The target was a bacterial (2Fe-2S)-binding protein with this sequence: MAKFNYSYKVCECKNVTLGEIIHAIKEKNAKTVEDVKDITDAGTACGCCINATKDFGDPKMQLYIEDILKKFT

The starting antibody Fv, its heavy and light chains each numbered sequentially: VH: QVQLVQSGAEVKKPGASVKVSCKASGYTFTSYGMHWVRQAPGQGLEWMGWISPRRGYTNYAQKVQGRVTMTADTSTSTAYMDLRSLRSDDTAVYYCAREGSDSNGLVWGQGTTVTVSS VL: DIVMTQTPLSLSVTPGQPASISCKSSQSDPYSDFVDHMYWYLQKPGQPPQLLIYEGSKRASGVPDRFSGSGSGTDFTLKISRVEAEDVGIYYCMQQWGVRLTFGQGTKVEIK

Predicted starting complex, target first:
Amino acid sequence: MAKFNYSYKVCECKNVTLGEIIHAIKEKNAKTVEDVKDITDAGTACGCCINATKDFGDPKMQLYIEDILKKFT
Amino acid sequence: QVQLVQSGAEVKKPGASVKVSCKASGYTFTSYGMHWVRQAPGQGLEWMGWISPRRGYTNYAQKVQGRVTMTADTSTSTAYMDLRSLRSDDTAVYYCAREGSDSNGLVWGQGTTVTVSS
Amino acid sequence: DIVMTQTPLSLSVTPGQPASISCKSSQSDPYSDFVDHMYWYLQKPGQPPQLLIYEGSKRASGVPDRFSGSGSGTDFTLKISRVEAEDVGIYYCMQQWGVRLTFGQGTKVEIK
């Protein structure tokens, strides 16, 4: 994977950063995409930041919520 | 341009409380978290906590847990840090610092001096 | 708790000479192949800190190339290849973990 910093905006529609999602995982016990959505509001608009299958953007996102969950859980 | 303007200096007695404000401009306030960092005279930087203005979620440093409340008023784009039960070792400059974006790092306010003396 | 230890805490440098500041973290980053969370800040007297290095080794905009950051694991270094008068101040390493920040104690750099 490419390297990121905690200010990287994973969800641009809701302006949710990598740091906020990791906080939800580590400090708020998020384990699923639904937990992340409930805690951070990421992925509740277009859903493009959830996974590559749901991303219809051009260019594609470099990092998705599901990737982050796999890495940090 | 991004700007954080903090409230003026405070002189307090032990046992009192202080509420420092941080007014943000030049960006979408709800799009970035806000940190609070303090620096006692002649000492290093000490992280106090973080707030998400959109969700109201907070994360506090253990040393101040139970004495601090961080809030955000999205209608005025203003973050607040309320520190209670002040002690003389709370004497410091208090900074708000907006969460960084890309290569620019944290965006700092000018600092608010809080002096706690009897 | 993560503790960042800087050495030296004070550095007096002849103008034009190099300087090196070490920062050691009490905990290694198990995600260092994914997230780079090391930063260096300079705080000049009476000012808030200003960013020098982000992601361990990248210079912030406008930072001269005499500043370089390196390191991995628990050991990180800031080098100034040729110290100038404008470089005087207190240097801090910082780590970010999620939304939490941890600072080193600071290294005061002055010209002798």
């Amino acid at each position: 994977m490419a390297k990121f910093n905690y200010s990287y905006k994973v969800c641009e529609c809701k302006n949710v950063t990598l740091g906020e999602i990791i906080h939800a995982i580590k400090e708020k016990n998020a384990k699923t995409v639904e937990d992340v959505k409930d805690i951070t509001d990421a992925g509740t608009a277009c859903g493009c930041c959830i996974n590559a299958t749901k991303d219809f953007g051009d260019p594609k996102m470099q990092l998705y919520i599901e990737d982050i969950l796999k890495k940090f859980t | 341009q991004v700007q954080l303007v903090q409230s003026g200096a405070e002189v307090k007695k032990p046992g009192a409380s202080v509420k420092v404000s941080c007014k943000a401009s030049g960006y979408t306030f709800t799009s970035y978290g806000m940190h609070w960092v303090r620096q006692a005279p002649g000492q290093g930087l000490e992280w106090m906590g973080w707030i998400s203005p959109r969700r109201g979620y907070t994360n506090y440093a253990q040393k101040v847990q139970g004495r601090v409340t961080m809030t955000a008023d999205t209608s005025t784009s203003t973050a607040y840090m309320d520190l209670r039960s002040l002690r003389s070792d709370d004497t410091a400059v208090y900074y708000c610092a907006r969460e960084g974006s890309d290569s620019n790092g944290l965006v700092w306010g000018q600092g608010t001096t809080v002096t706690v003396s009897s | 708790d993560i503790v960042m230890t800087q050495t030296p805490l004070s550095l007096s440098v002849t103008p034009g000479q190099p300087a090196s500041i070490s920062c050691k973290s009490s905990q290694s980053d198990p995600y260092s192949d994914f997230v780079d969370h090391m930063y260096w800040y300079l705080q000049k007297p009476g000012q808030p800190p200003q960013l020098l290095i982000y992601e361990g080794s990248k210079r912030a905009s406008g930072v001269p190339d005499r500043f370089s950051g390196s390191g991995s694991g628990t050991d990180f270094t800031l080098k100034i290849s040729r110290v100038e008068a404008e470089d005087v101040g207190i240097y801090y390493c910082m780590q970010q973990w999620g939304v939490r920040l941890t600072f080193g104690q600071g290294t005061k750099v002055e010209i002798k």

All structures and effects on binding described here are computed estimates, not measured results.

## Variant 1: light 55 and 96

With E to R at light position 55 and Q to Y at light position 96, predicted binding went down against the parent, here the starting design. Light E55 in CDR-L2 had hydrogen-bonded to target N5, and light Q96 in CDR-L3 had rested against target Y6. The variant could not be placed reliably on the target, so its contacts were unknown. Either the charge reversal or the larger ring may have disturbed the fit around these neighboring target residues.

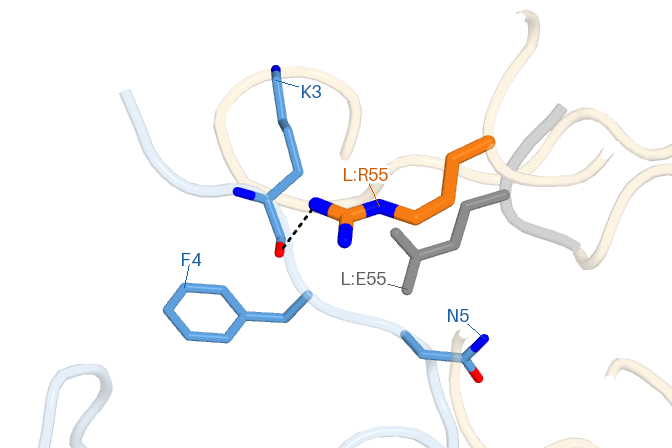
E to R at light position 55, with the old side chain gray, the new one orange and target K3, F4 and N5 blue. The close-ups each come from a single predicted structure, whose polar contacts are dashed; some don't hold up in repeat predictions, and the text doesn't count them.

## Variant 2: heavy 99 and light 36

Changing E to Y at heavy position 99 and D to T at light position 36 weakened predicted binding. Heavy E99 in CDR-H3 had only grazed target Y6, S7 and T17. Light D36 in CDR-L1 had formed a salt bridge with target K3 and a backbone-to-backbone hydrogen bond with target F4. No dependable pose emerged. Threonine branches close to the main chain and might have distorted that backbone pairing, although the tyrosine could also have contributed.

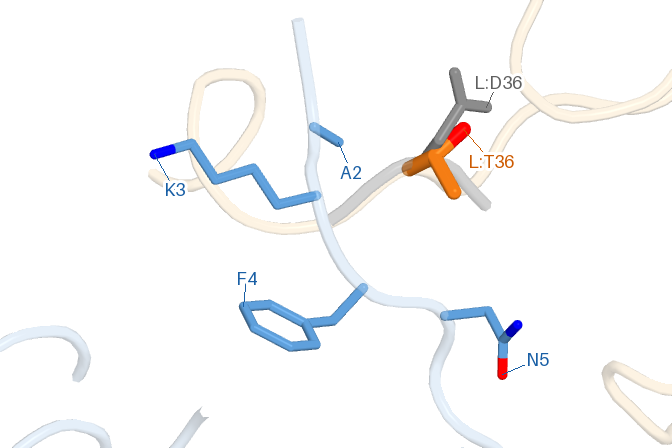
D to T at light position 36, beside target K3, F4 and N5.

## Variant 3: heavy 55 and 99

R to K at heavy position 55, with E to F at heavy position 99, was predicted to be neutral for binding. Heavy R55 in CDR-H2 had hydrogen-bonded to the backbone of target D38 and leaned on D41, whereas lysine made a salt bridge with D41. Heavy F99 settled against target S7. Elsewhere, heavy R54 gained a salt bridge to target E20 while light D36 lost its own to target K3. The exchanges apparently balanced, and the parent was kept.

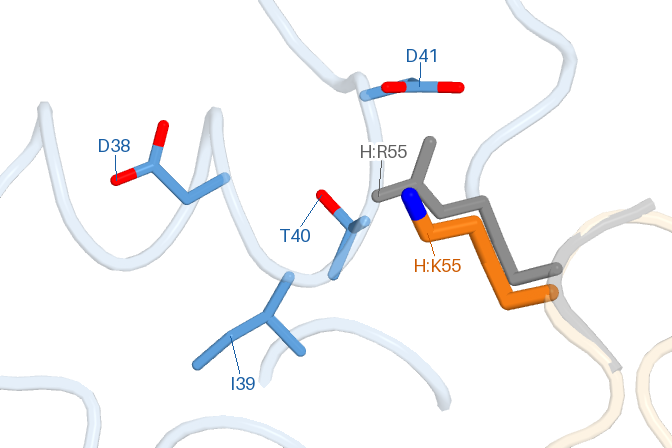
R to K at heavy position 55, with target D38, I39, T40 and D41.

## Variant 4: heavy 57 and light 35

After Y to F at heavy position 57 and V to P at light position 35, modelled binding fell below the parent's. Heavy Y57 in CDR-H2 had lain against target I39 and hydrogen-bonded to its backbone, while light V35 in CDR-L1 had contacted target N5 and Y6. The new contacts were uncertain. Phenylalanine lacks tyrosine's hydroxyl, but proline was perhaps more disruptive, because it restricts the main chain between light F34 and D36, both of which had paired with the backbone of target F4.

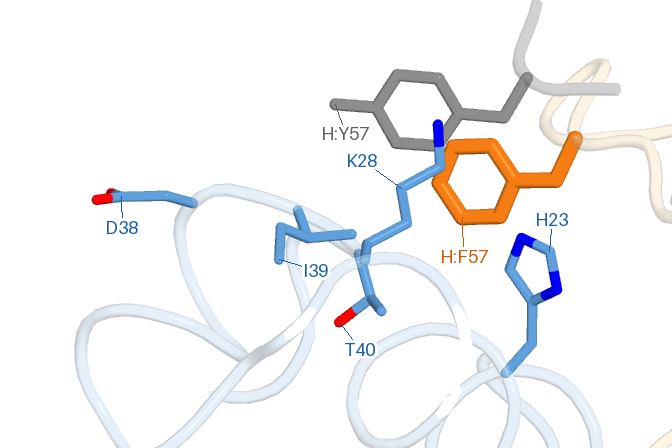
Y to F at heavy position 57, near target H23, K28, I39 and T40.

## Variant 5: heavy 54 and 55

Changing R to N at heavy position 54 and R to H at heavy position 55 had no appreciable effect on predicted binding. Heavy R54 in CDR-H2 had formed a salt bridge with target D41, but had also pressed against the like-charged target K14. Asparagine gave up both the attraction and the repulsion while keeping a hydrogen bond to the K14 backbone. Heavy H55 traded contacts with target D38 and D41 for hydrogen bonds to the K14 and T40 backbones. Neither arginine seemed essential in this parent, which stayed in place.

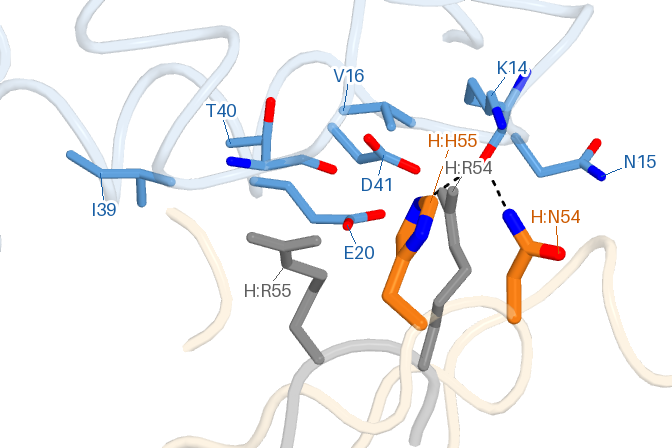
R to N at heavy position 54 and R to H at heavy position 55, with target K14, T40 and D41.

## Variant 6: light 34 and 36

F to M at light position 34, with D to V at light position 36, was a predicted loss for binding. Light F34 in CDR-L1 had nestled among target M1, F4, L63, K71 and F72, and both changed residues had paired with the target F4 backbone. The modelling gave no trustworthy arrangement. Flexible methionine may have filled this largely hydrophobic patch less well than a ring, or branched valine may have strained the pairing.

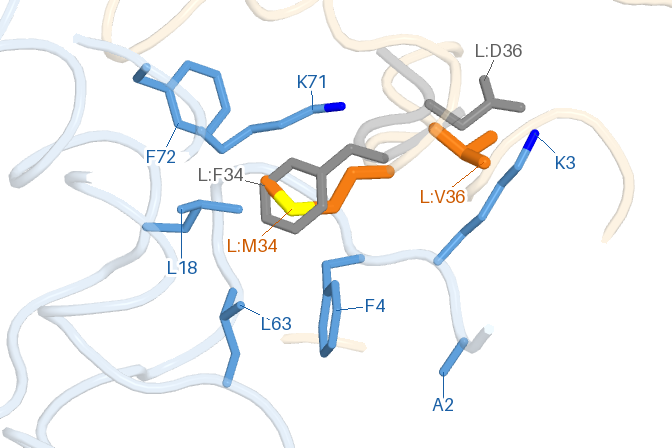
F to M at light position 34 and D to V at light position 36, with target K3, F4, L63 and F72.

## Variant 7: heavy 54 and light 31

With R to G at heavy position 54 and Y to D at light position 31, computed binding stayed level with the parent's, and neither change was kept. Glycine shed the arginine's contacts with target K14 and D41 and made no lasting ones. Light Y31 in CDR-L1 had hydrogen-bonded to target K26 and lain against K71 and F72. Aspartate still touched F72, formed a salt bridge with K26 and hydrogen-bonded to target Y6, which plausibly compensated for the missing ring.

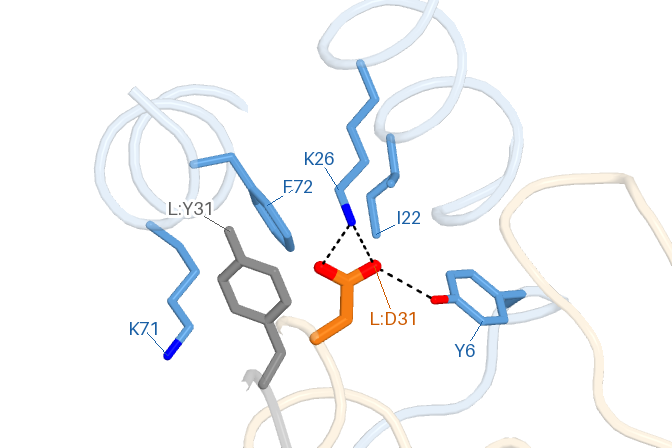
Y to D at light position 31, with target Y6, K26, K71 and F72.

## Variant 8: heavy 54 and light 98

Changing R to S at heavy position 54 and G to D at light position 98 greatly improved predicted binding, and this variant became the parent. Serine hydrogen-bonded to target E20, replacing the arginine's mixed interactions with K14 and D41. Light G98 in CDR-L3 had only brushed the target, whereas aspartate lay against target I22 and K26 and hydrogen-bonded to Y6 through its backbone. Its charge may have suited the nearby lysine, although no salt bridge appeared.

Elsewhere, heavy T30 gained hydrogen bonding to target N15 and heavy Y32 met target S7, while light D36 lost its salt bridge. The interface seemed to have resettled broadly, and neither change could be credited alone.

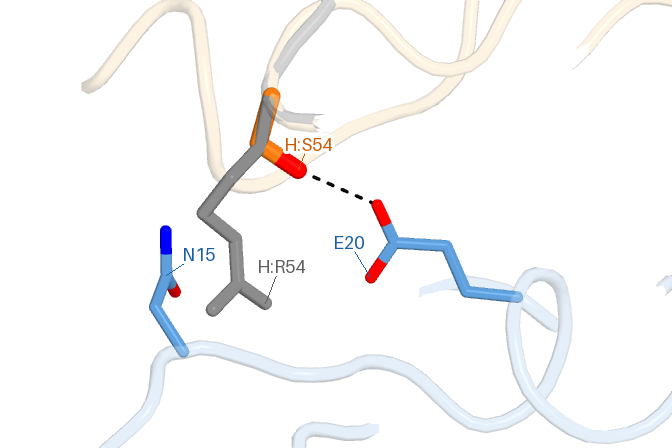
R to S at heavy position 54, with target N15 and E20 and the old binder overlaid on the new pose.

## Variant 9: heavy 99 and light 96

E to L at heavy position 99, with Q to G at light position 96, was a large loss for modelled binding. In the new parent, both original residues had rested against target Y6. No reliable pose was found. Glycine has no side chain to support that ring, and leucine offers a different shape without the charge, so the pair may have dismantled the seat for Y6.

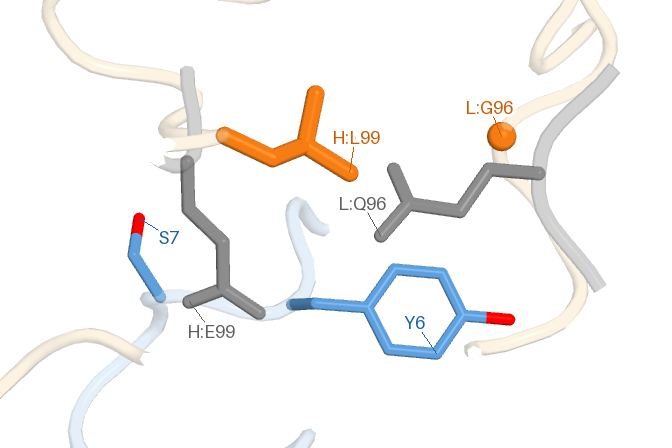
E to L at heavy position 99 and Q to G at light position 96, overlaid on the parent's pose beside target Y6 and S7.

## Variant 10: heavy 50 and light 33

After W to H at heavy position 50 and D to E at light position 33, predicted binding dropped relative to the parent. Heavy W50 in CDR-H2 had covered target G19 and H23, but the smaller histidine only skimmed E20. Light D33 in CDR-L1 had formed a salt bridge with target K71, whereas glutamate, despite its identical charge, merely grazed M1 and K3. The reduced aromatic surface, the lost ion pair or both could have been responsible.

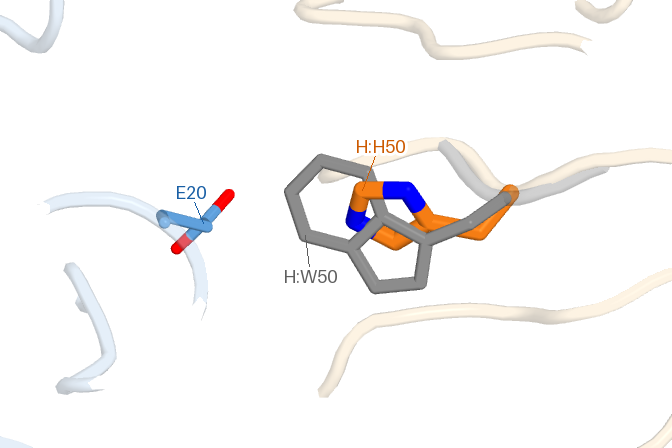
W to H at heavy position 50, near target E20, with the old binder overlaid on the new pose.

## Variant 11: heavy 102 and light 98

Changing D to L at heavy position 102 and D to Q at light position 98 weakened computed binding. Heavy position 102 in CDR-H3 scarcely reached target N5 with either side chain, so its contacts explained little. Light Q98 still touched target I22 but lost the K26 contact and the backbone hydrogen bond to Y6, and heavy E99 no longer rested on that tyrosine. This suggested, without isolating it, that short, acidic aspartate fitted better than longer, neutral glutamine.

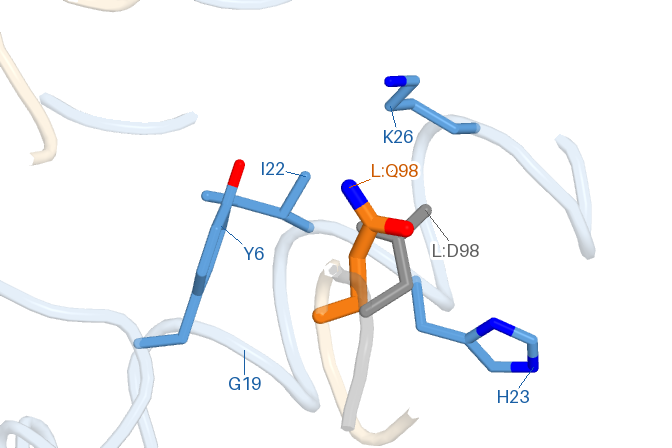
D to Q at light position 98, with target Y6, I22 and K26 and the old binder overlaid on the new pose.

## Variant 12: heavy 55 and 59

R to S at heavy position 55, with N to R at heavy position 59, was a major predicted loss for binding. In this parent, heavy R55 had formed a salt bridge with target E20 and hydrogen bonds to the K14, N15 and T40 backbones. Heavy N59, also in CDR-H2, had hydrogen-bonded to target H23 and E27. The variant's placement was unresolved. Serine was probably too short to span the arginine's network, and the new arginine may have been too long for the asparagine's site.

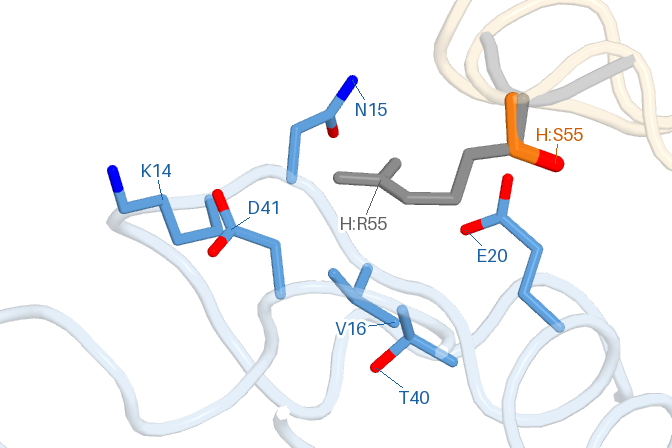
R to S at heavy position 55, overlaid on the parent's pose beside target K14, N15, E20 and T40.

## Variant 13: heavy 57 and light 31

With Y to K at heavy position 57 and Y to G at light position 31, modelled binding was lower than the parent's. Heavy Y57 had lain against target E20, H23, K28 and T40 and hydrogen-bonded to the I39 backbone, but lysine kept only a faint touch on I39. Light G31 lost target K26 and K71 and hardly reached F72. Unlike the aspartate in variant 7, neither replacement appeared to offer anything in return for the ring.

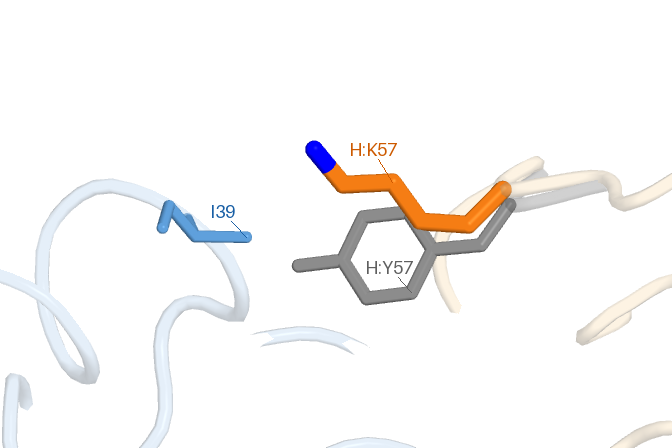
Y to K at heavy position 57, near target I39, with the old binder overlaid on the new pose.

## Variant 14: light 32 and 35

Changing S to E at light position 32 and V to P at light position 35 sharply weakened predicted binding. Light S32 in CDR-L1 had hydrogen-bonded through its backbone to target K3, while glutamate made no persistent contact. Proline touched target K3 where valine had touched Y6. Light F34 and D36 both lost their backbone pairing with target F4, as might happen if the proline between them had bent the loop out of register.

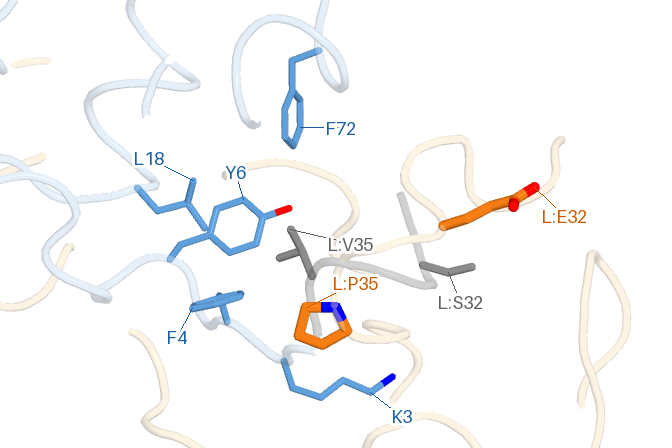
S to E at light position 32 and V to P at light position 35, with target K3, F4 and Y6.

## Variant 15: light 31 and 35

Y to I at light position 31, with V to K at light position 35, was a loss for computed binding. Isoleucine preserved the contacts with target K71 and F72 but could not hydrogen-bond to K26. Lysine gave up valine's contact with target Y6 and only brushed K3 and F4, while heavy T30 lost its hold on target N15. Light position 31 may have needed a polar group, or light position 35 a compact hydrophobic one.

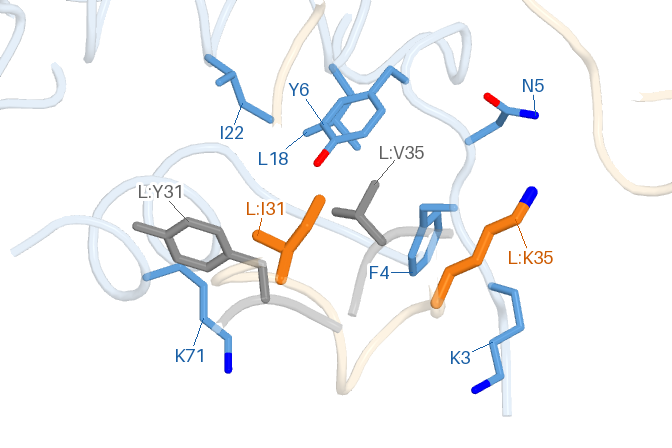
Y to I at light position 31 and V to K at light position 35, with target K3, F4, Y6 and K71.

## Variant 16: heavy 57 and light 32

After Y to F at heavy position 57 and S to E at light position 32, predicted binding rose above the parent's, and both changes were carried forward. Phenylalanine kept the ring contacts with target E20, H23, K28 and T40, and lay against I39 instead of hydrogen-bonding to its backbone. Light E32 retained the backbone hydrogen bond to target K3. Heavy R55 gained packing against target T40, while heavy N59 lost its bond to target H23.

A less polar ring may have suited target I39, or glutamate the nearby positive K3, but the contacts did not settle which mattered. Each change had previously accompanied proline at light position 35, making that proline the likelier cause of the losses in variants 4 and 14.

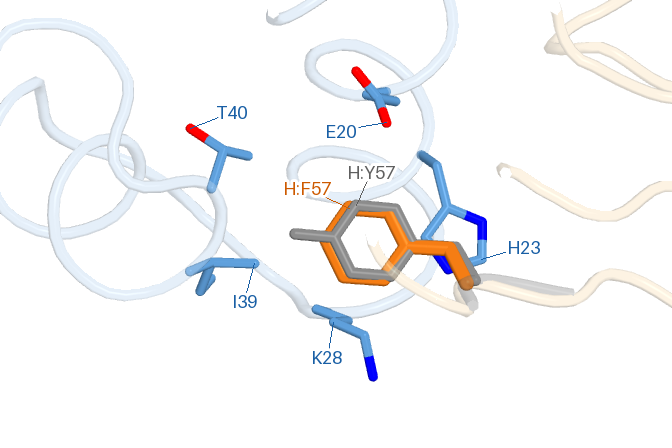
Y to F at heavy position 57, among target E20, H23, K28, I39 and T40.

## Variant 17: heavy 57 and light 96

Changing F to E at heavy position 57 and Q to V at light position 96 greatly weakened modelled binding. Glutamate formed a salt bridge with target K28, but surrendered the ring's broad contact and brought a negative charge close to target E20. Light V96 still touched target Y6, as glutamine had. The heavy-chain change therefore looked the more probable cause, with lost packing and repulsion outweighing the new ion pair.

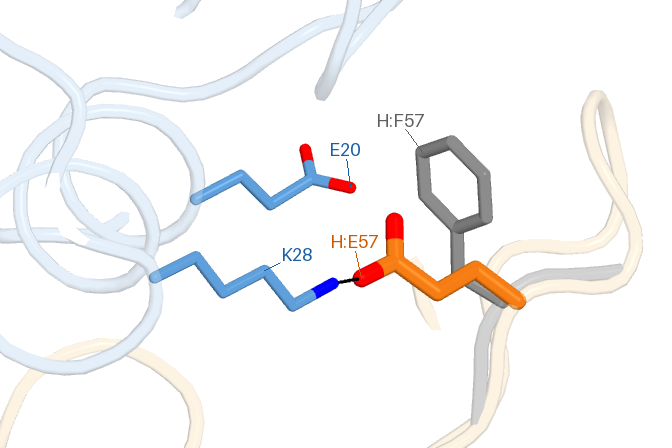
F to E at heavy position 57, with target E20 and K28 and the old binder overlaid on the new pose.

## Variant 18: heavy 52 and light 98

S to L at heavy position 52, with D to Q at light position 98, was a large predicted loss for binding. Heavy S52 in CDR-H2 had sat against target E20 and hydrogen-bonded to it, and light D98 had engaged target Y6, I22 and K26. The variant had no convincing pose. The same glutamine had accompanied a smaller loss in variant 11, on the earlier parent, so leucine may have added harm by crowding target E20 and removing its hydroxyl partner.

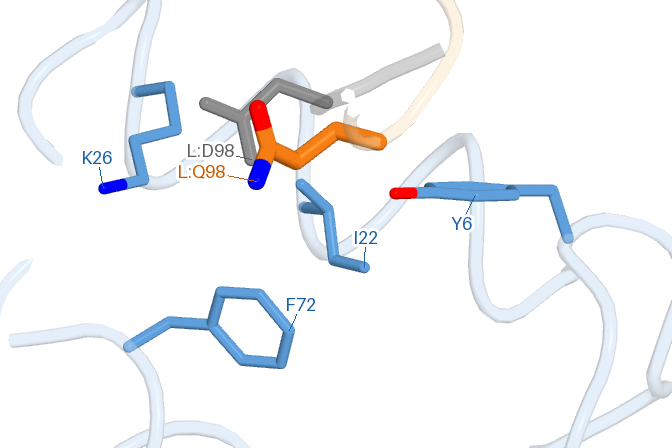
D to Q at light position 98, overlaid on the parent's pose beside target Y6, I22 and K26.

## The final design

Variant 16 was the best overall, with far better predicted binding than the start and a moderately confident modelled interface. It carried R to S at heavy position 54, Y to F at heavy position 57, S to E at light position 32 and G to D at light position 98.

Its sequence was: VH: QVQLVQSGAEVKKPGASVKVSCKASGYTFTSYGMHWVRQAPGQGLEWMGWISPSRGFTNYAQKVQGRVTMTADTSTSTAYMDLRSLRSDDTAVYYCAREGSDSNGLVWGQGTTVTVSS VL: DIVMTQTPLSLSVTPGQPASISCKSSQSDPYEDFVDHMYWYLQKPGQPPQLLIYEGSKRASGVPDRFSGSGSGTDFTLKISRVEAEDVGIYYCMQQWDVRLTFGQGTKVEIK

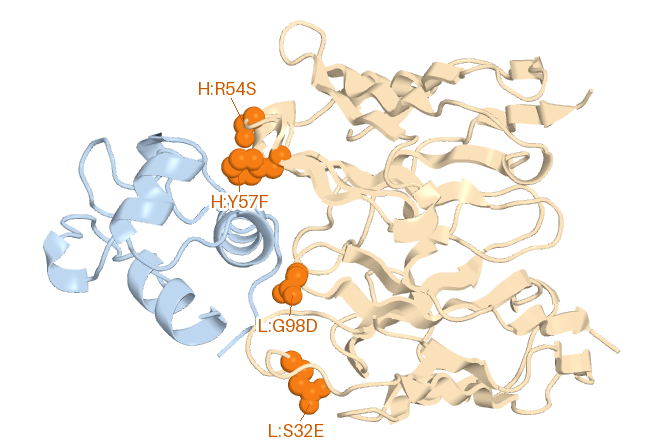
The final complex, with the target pale blue, the binder pale orange and side chains that differ from the start as orange spheres.

Because changes came in pairs, the preferences at single positions remained inferences. On the heavy chain, the predictions favored small hydrogen-bonding side chains at 52 and 54 and arginine at 55, all facing target E20. They also favored tryptophan at heavy 50 and phenylalanine at heavy 57 against the target helix bearing H23, with asparagine at heavy 59 reaching target E27.

On the light chain, they favored an aromatic ring at 34, compact valine at 35 and aspartate at 36, preserving the backbone pairing with target F4. Light 31 suited a side chain able to engage both target K26 and F72, light 32 accepted glutamate, and light 98 suited aspartate. Light Q96 and heavy E99 helped to cradle target Y6.

The predictions argued against proline or lysine at light 35, glycine at light 96, charged replacements for the ring at heavy 57, and bulky hydrophobic or acidic side chains beside target E20.